Client: The target is the START-like domain-containing protein from Candidatus Karelsulcia muelleri.

Target sequence: MREKINFEFRMNSSIKILYNYISAPANMTEWFADNVIYLSNRYIFTWNGYEETCFLIKKKTDKYVRYRWEQDIDNLYYFELFLEKEKFTKNIYLIITDFAKKNEIEESKMWWENKIKILRKLLRL

Starting nanobody sequence: QLQLVESGGGLVQAGGSMRLSCAASRNTRIIVPGWHRQAPGKQRELVAKIRPPRIFFADSVKGRFTISRDNTKNTVYLQMNSLKVEDTAVYYCAADDDYSDEIYWGQGTQVTVSS

The predicted pose of the binder on its target:
């Protein structure tokens, strides 16, 4: 059984720009996957020739997007990219919710950290 | 009940390649598709599995094996390249139901790598 996990990353870019990078196929192709196609309410992601389909479950413009892998269509697991701007510091955070088995949590964290590293470099953060 | 059937095993020379296939017995999605292997006298070990967006590989096969899925055929593939004698084992397809913690196993297919 997978456990809910959260990762928080400080980002040095605007909410509007970041929202495009977490939701738009063209922008997600720059950091999240090698290729992203949106067709018939499905996101088709490719990594090194491996292809996986993802459904958009929920979104709120300039706030968050929630995705579910096709293999999880019959269960409750998802991943979510959530944008928050701190009221006092004006710092912007990308908060990632994911689900992982206990023995897979560290690998999941490393995977997300590597993706965020690419995104930060792209946005010159 | 979900049943998994492996195919594609056999004899291959070291340095060669082989592709294993795993088909589901009914038209349902395979949950967390994976491959395990068991060499003579050893315990069953994970070879590769798909947990989107991540693919897990045993260290002994990284860079040589790839795993893929064709959901339109309910089929999972293991492509094995640069095979070594130590890759000789019975290879099992596995589906993991993370929600219920049930694991579904295929019958196994023998892969024999000769020098």
């Amino acid at each position: 059984m997978r456990e809910k996990i959260n990762f928080e990353f400080r980002m040095n870019s605007s909410i509007k720009i970041l929202y495009n990078y977490i939701s738009a196929p063209a922008n997600m192709t720059e950091w999240f996957a090698d290729n992203v196609i949106y067709l018939s309410n499905r996101y088709i992601f490719t990594w090194n020739g491996y292809e996986e389909t993802c459904f958009l479950i929920k979104k709120k413009t300039d706030k968050y997007v929630r995705y579910r892998w096709e293999q999880d269509i019959d269960n409750l697991y998802y991943f979510e990219l959530f944008l928050e701007k701190e009221k006092f510091t004006k710092n912007i955070y990308l908060i990632i919710t994911d689900f992982a088995k206990k023995n897979e949590i560290e690998e999941s964290k490393m995977w997300w950290e590597n993706k965020i590293k690419i995104l930060r470099k792209l946005l010159r953060l | 009940q979900l049943q998994l059937v492996e195919s594609g095993g056999g004899l291959v020379q070291a340095g060669g390649s082989m592709r294993l296939s795993c088909a589901a017995s009914r038209n349902t999605r395979i949950i967390v598709p994976g491959w395990h292997r068991q060499a003579p006298g050893k315990q069953r070990e994970l070879v590769a599995k798909i947990r989107p967006p991540r693919i897990f590989f045993a260290d002994s096969v990284k860079g040589r094996f790839t795993i893929s899925r064709d959901n339109t055929k309910n089929t999972v593939y293991l492509q094995m390249n640069s095979l070594k004698v130590e890759d000789t084992a019975v290879y099992y397809c596995a589906a993991d139901d993370d929600y219920s913690d049930e694991i579904y196993w295929g019958q196994g297919t023998q892969v024999t790598v000769s020098s």

Consultant: All structures and binding effects here are computational predictions, not experimental measurements.

Client: Do the binder substitutions R54->F, D96->Q and D98->F damage the interface?

Consultant: Yes, predicted binding suffers. In the starting design, R54 in CDR2 forms a salt bridge with target D98. In CDR3, the binder's D96 pairs with target K101, and its own D98 with target R2 and K101. Neutral replacements cannot keep these charge pairs, which may explain why no reliable pose emerges.

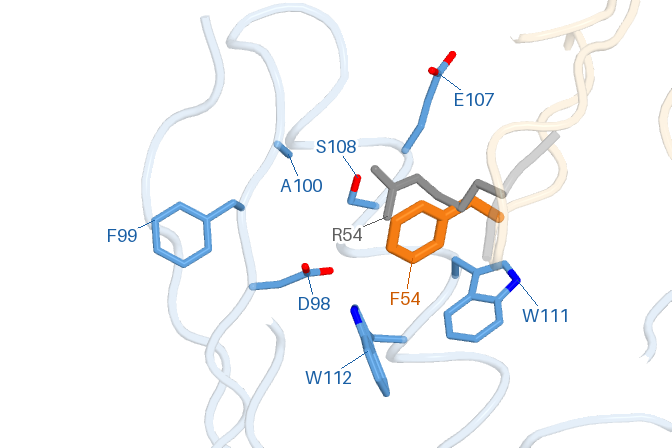
R54->F near target D98, S108 and W111, with the old side chain gray, the new one orange and target residues blue. Each close-up shows one of several predicted models, with close polar atoms joined by dashes; the text counts only contacts that most of the models share.

Client: Which is predicted to bind more tightly, the R29->W, P53->Y mutant or the running best?

Consultant: The running best. Its R29 in CDR1 rests against target E70, and P53 in CDR2 nestles among target W47, W69 and W111. Tyrosine may fit poorly among those tryptophans, but the mutant's placement is uncertain.

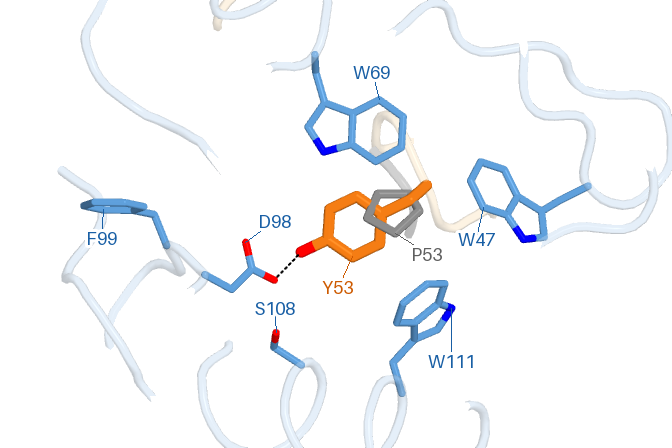
P53->Y near target W47, W69 and W111.

Client: Is the P53->A, F56->E mutant a stronger or weaker binder than the running best?

Consultant: Weaker, as modelled, with no dependable pose. Alanine offers the tryptophans less surface than proline. Binder F56 lies against target E104 and E107, which could repel a glutamate.

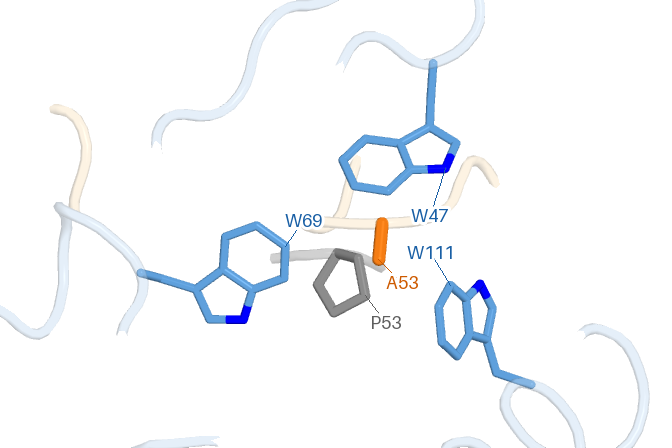
P53->A beside target W47, W69 and W111.

Client: Would R29->M, R51->Y and P52->Q make a stronger or weaker candidate?

Consultant: Weaker, the prediction suggests. Tyrosine cannot keep the salt bridge from binder R51 to target E104, and glutamine brings a polar group where P52 meets target E52, W69 and Q71. The new contacts are unresolved, so the cause stays open.

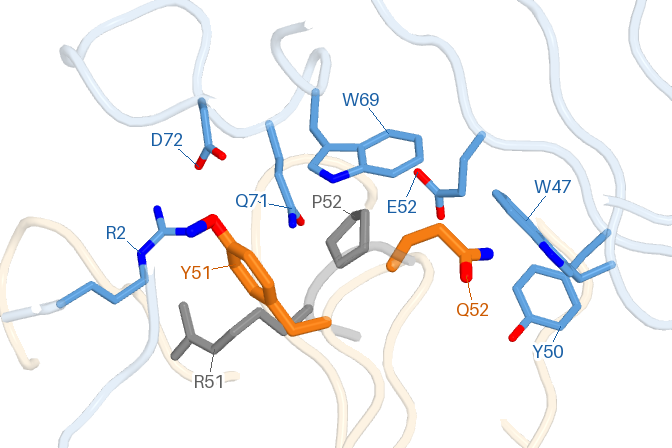
R51->Y and P52->Q near target R2, E52, W69 and Q71.

Client: Would I50->V, P53->I and R54->D hurt how the binder sticks?

Consultant: Yes, they are predicted to hurt, leaving no clear binding mode. Binder I50 touches target Y50, and valine only trims it. Plausible problems are a branched residue among the tryptophans and an aspartate facing the target's acidic D98.

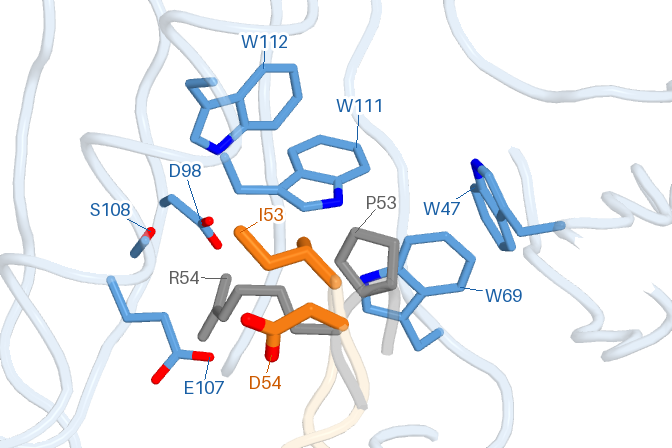
P53->I and R54->D, laid onto the earlier pose, near target W47, W69, D98 and W111.

Client: Do R51->K, D98->Y and Y99->N damage the interface?

Consultant: Yes, binding is expected to suffer. Lysine keeps the charge at 51, but the binder gives up the acid that pairs with target R2 and K101, and the ring that lies against target N75. Either might matter; the mutant cannot be placed reliably.

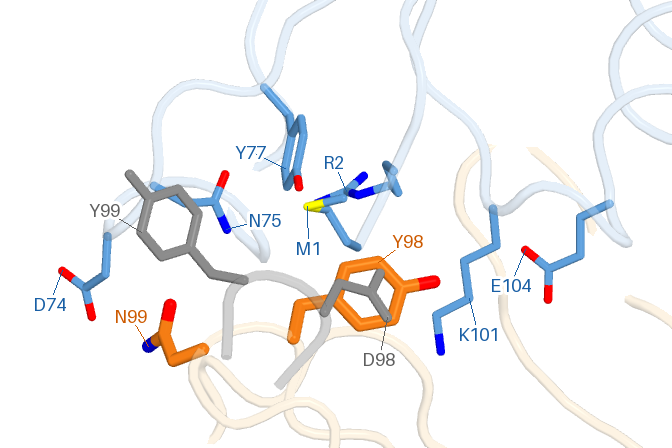
D98->Y and Y99->N near target M1, R2, N75 and K101.

Client: Compare the R29->V, P52->F, F56->K mutant with the running best: which binds more tightly?

Consultant: The running best, by prediction. Phenylalanine may crowd the spot that binder P52 fills beside target W69 and Q71. Lysine at 56 could suit the target's nearby glutamates, but there is no trustworthy pose to show it.

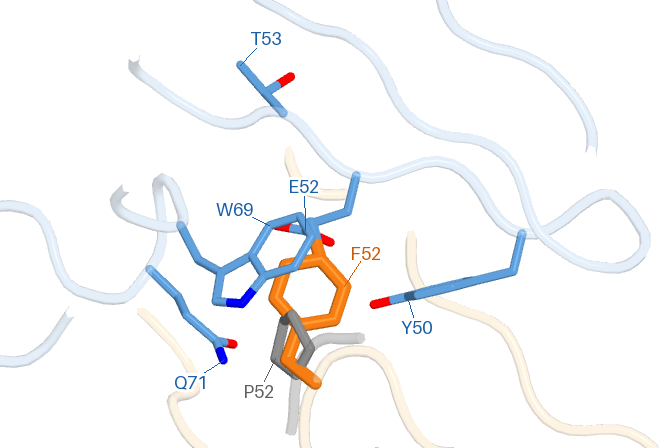
P52->F near target Y50, E52, W69 and Q71.

Client: Is the I30->L, K49->L mutant stronger or weaker?

Consultant: Weaker in the prediction, with its position unsettled, so the starting design remains the running best. Binder I30 has no stable target contact, whereas K49 pairs with target E104, making that lost charge the likelier cause.

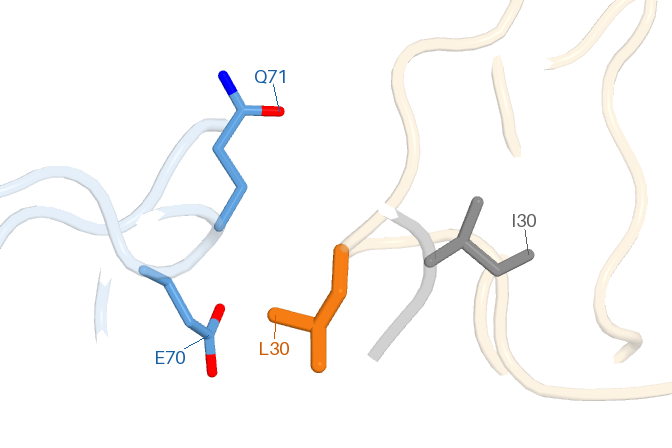
I30->L near target E70 and Q71.

Client: Would I50->V, P52->V and R54->L make a stronger or weaker candidate?

Consultant: Stronger, as computed, and this becomes the running best. V50 still touches target Y50. V52 stays against target E52, W69 and Q71, though the backbone hydrogen bond to W69 goes. L54 gives up arginine's salt bridge and hydrogen bond and sits against target E107, S108 and W111. Aliphatic side chains may suit this aromatic patch, but no substitution can be credited alone.

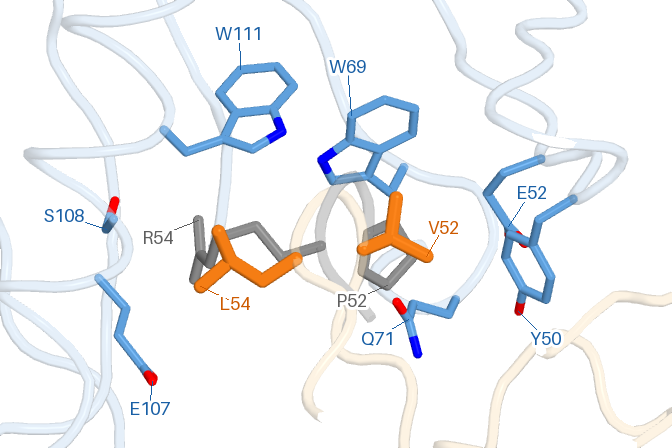
R54->L and P52->V near target E52, W69, E107 and W111.

Client: Would F57->Y and D97->T hurt binding?

Consultant: No, they are predicted to help, and both carry forward. Neither position steadily touches the target before or after, so local contacts do not explain it. Elsewhere, binder R29 gains a salt bridge to target E52, while P33 meets target Y50 and V52 meets target W47.

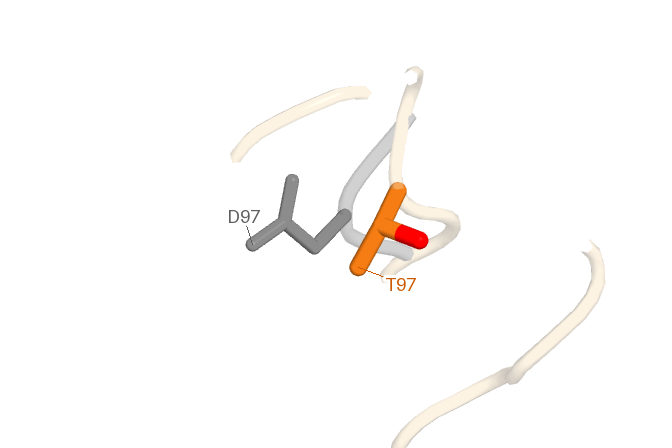
D97->T, with no target residue close enough to draw.

Client: Do I31->R, V32->S and D96->S damage the interface?

Consultant: No, predicted binding improves greatly, giving a new running best with a shifted pose. In CDR1, I31 lies against target Q71, whereas R31 pairs with target E104 and rests on target R2 despite their like charges. Position 32 only grazes the target either way, and S96 drops the salt bridge to target K101.

Binder R29 trades target E52 and E70 for D74 and the Q71 backbone, R51 adds a salt bridge to target E107, and P33 leaves target Y50. Better pairing of arginines with acids may underlie the gain.

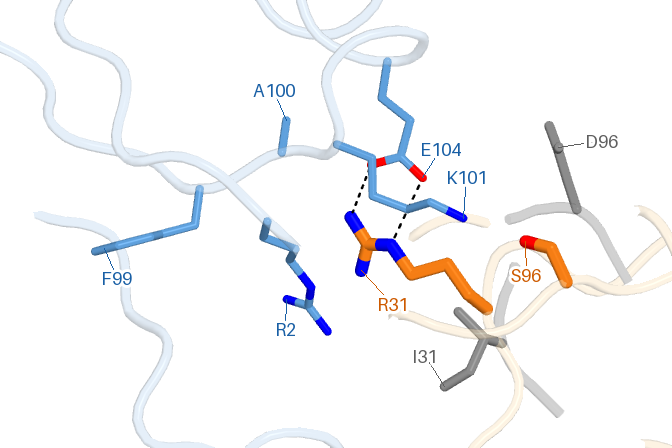
I31->R and D96->S near target R2, K101 and E104, with the old binder laid onto the new pose.

Client: Which binds more tightly, the V50->L, I55->E, S100->D mutant or the running best?

Consultant: The running best, by a wide predicted margin. L50 and D100 preserve their positions' contacts, but E55 touches only target Y50, where isoleucine also reaches W47. A charge may be unwelcome on that aromatic surface. Binder Y57 also loses its hydrogen bond to the target's N48 backbone, and framework R69 lets go of target Y50 and Q71.

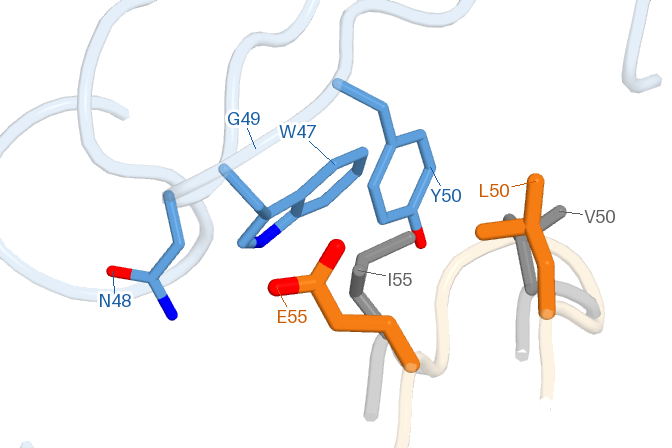
I55->E and V50->L near target W47, N48 and Y50.

Client: Is the R29->N, R31->Q, S100->W mutant stronger or weaker?

Consultant: Far weaker, as modelled. The salt bridges from these arginines to target D74 and E104 disappear, as does the backbone hydrogen bond from S100 to target K101. Q31 rests on target Q71, while N29 and W100 find no steady partner. Neutral amides seem poor stand-ins for the CDR1 charges.

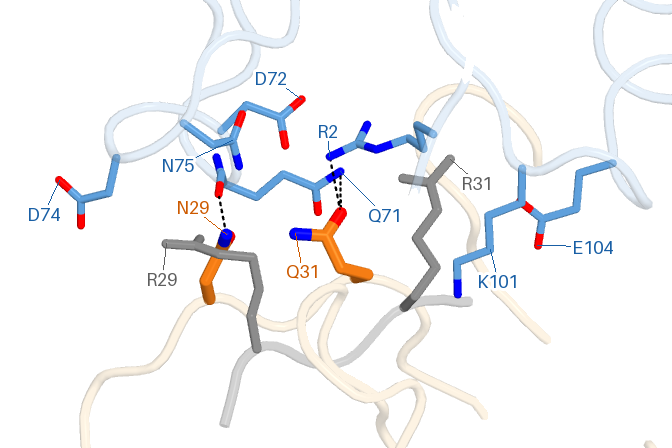
R31->Q and R29->N near target Q71, D74 and E104.

Client: Would R29->E, R51->F and V52->I make a stronger or weaker candidate?

Consultant: Much weaker, the prediction suggests. E29 loses the pairing with target D74 and only brushes Q71. F51 lies against target E104, E107 and S108 but cannot make arginine's salt bridges or hydrogen bond. I52 loses target Y50 and Q71. Poorer charge matching probably contributes.

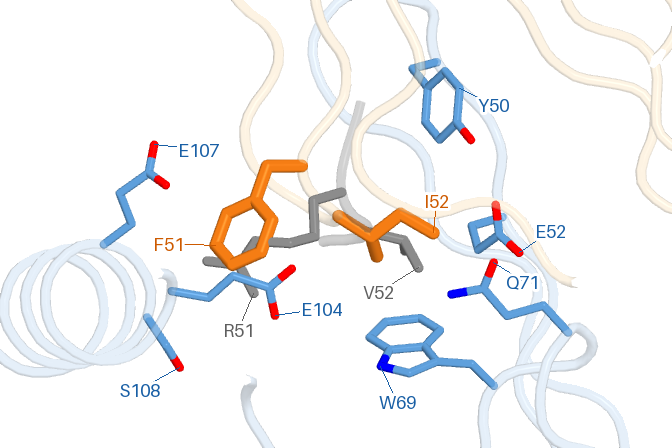
V52->I and R51->F near target Y50, W69, E104 and E107.

Client: Would R29->K and V52->L hurt how the binder sticks?

Consultant: Yes, they are predicted to hurt. K29 keeps the hydrogen bond to the target's Q71 backbone but misses D74, and L52 no longer touches target Q71. Both substitutions are conservative, so shape and reach may matter as well as chemical class.

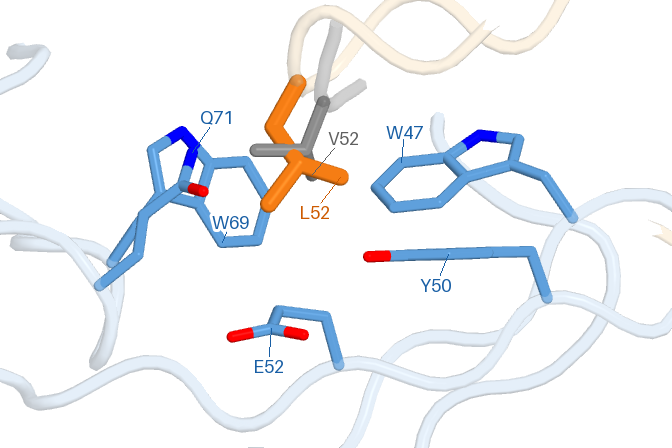
V52->L near target Y50, E52, W69 and Q71.

Client: Do R29->S, I55->Y and Y99->V damage the interface?

Consultant: Yes, computed binding suffers. S29 loses target Q71 and D74, probably being too short. Y55 gains a hydrogen bond to target E52 but leaves W47, while position 99 only skims target M1 either way. Binder V50 and R69 also come off target Y50, and Y57 loses its hydrogen bond to target N48.

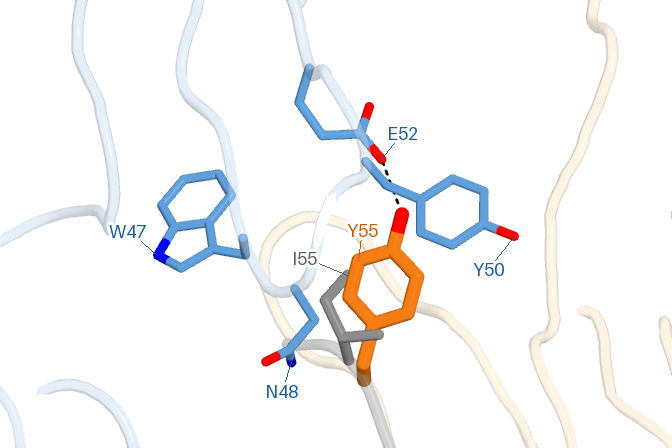
I55->Y near target W47, N48, Y50 and E52.

Client: Which design is best overall?

Consultant: The one carrying I31->R, V32->S, I50->V, P52->V, R54->L, F57->Y, D96->S and D97->T. It is predicted to bind far better than the start, with a confidently modelled interface.

Final sequence: QLQLVESGGGLVQAGGSMRLSCAASRNTRIRSPGWHRQAPGKQRELVAKVRVPLIFYADSVKGRFTISRDNTKNTVYLQMNSLKVEDTAVYYCAASTDYSDEIYWGQGTQVTVSS

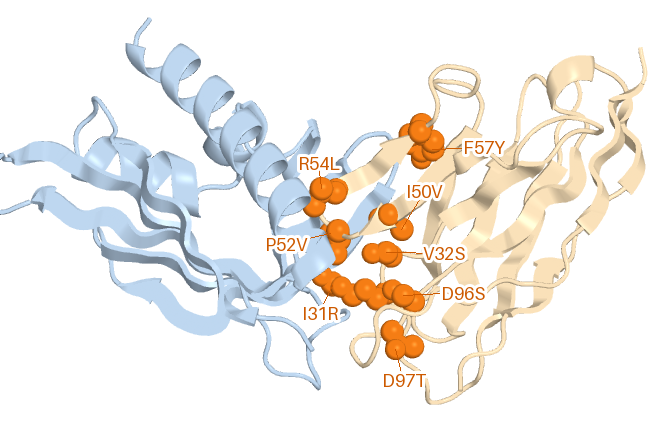
The final complex, with the target pale blue, the binder pale orange and side chains that differ from the start as orange spheres.

Client: What does this target want from a binder?

Consultant: The predictions favor compact, nonpolar CDR2 side chains, namely V50, V52, P53, L54 and I55, against the target's aromatic W47, Y50, W69 and W111. Around them, they favor positive charges facing target acids: R29 with D74, R31 with E104, K49 with E107, and R51 with both glutamates. CDR3 supplies the opposite charge, with binder D98 pairing with target R2 and D101 with target K101.

They disfavor mutants that remove those arginines, K49 or binder D98, replace P53, enlarge V52, or put glutamate or tyrosine at 55. Because the substitutions come in groups, each of these preferences is an inference.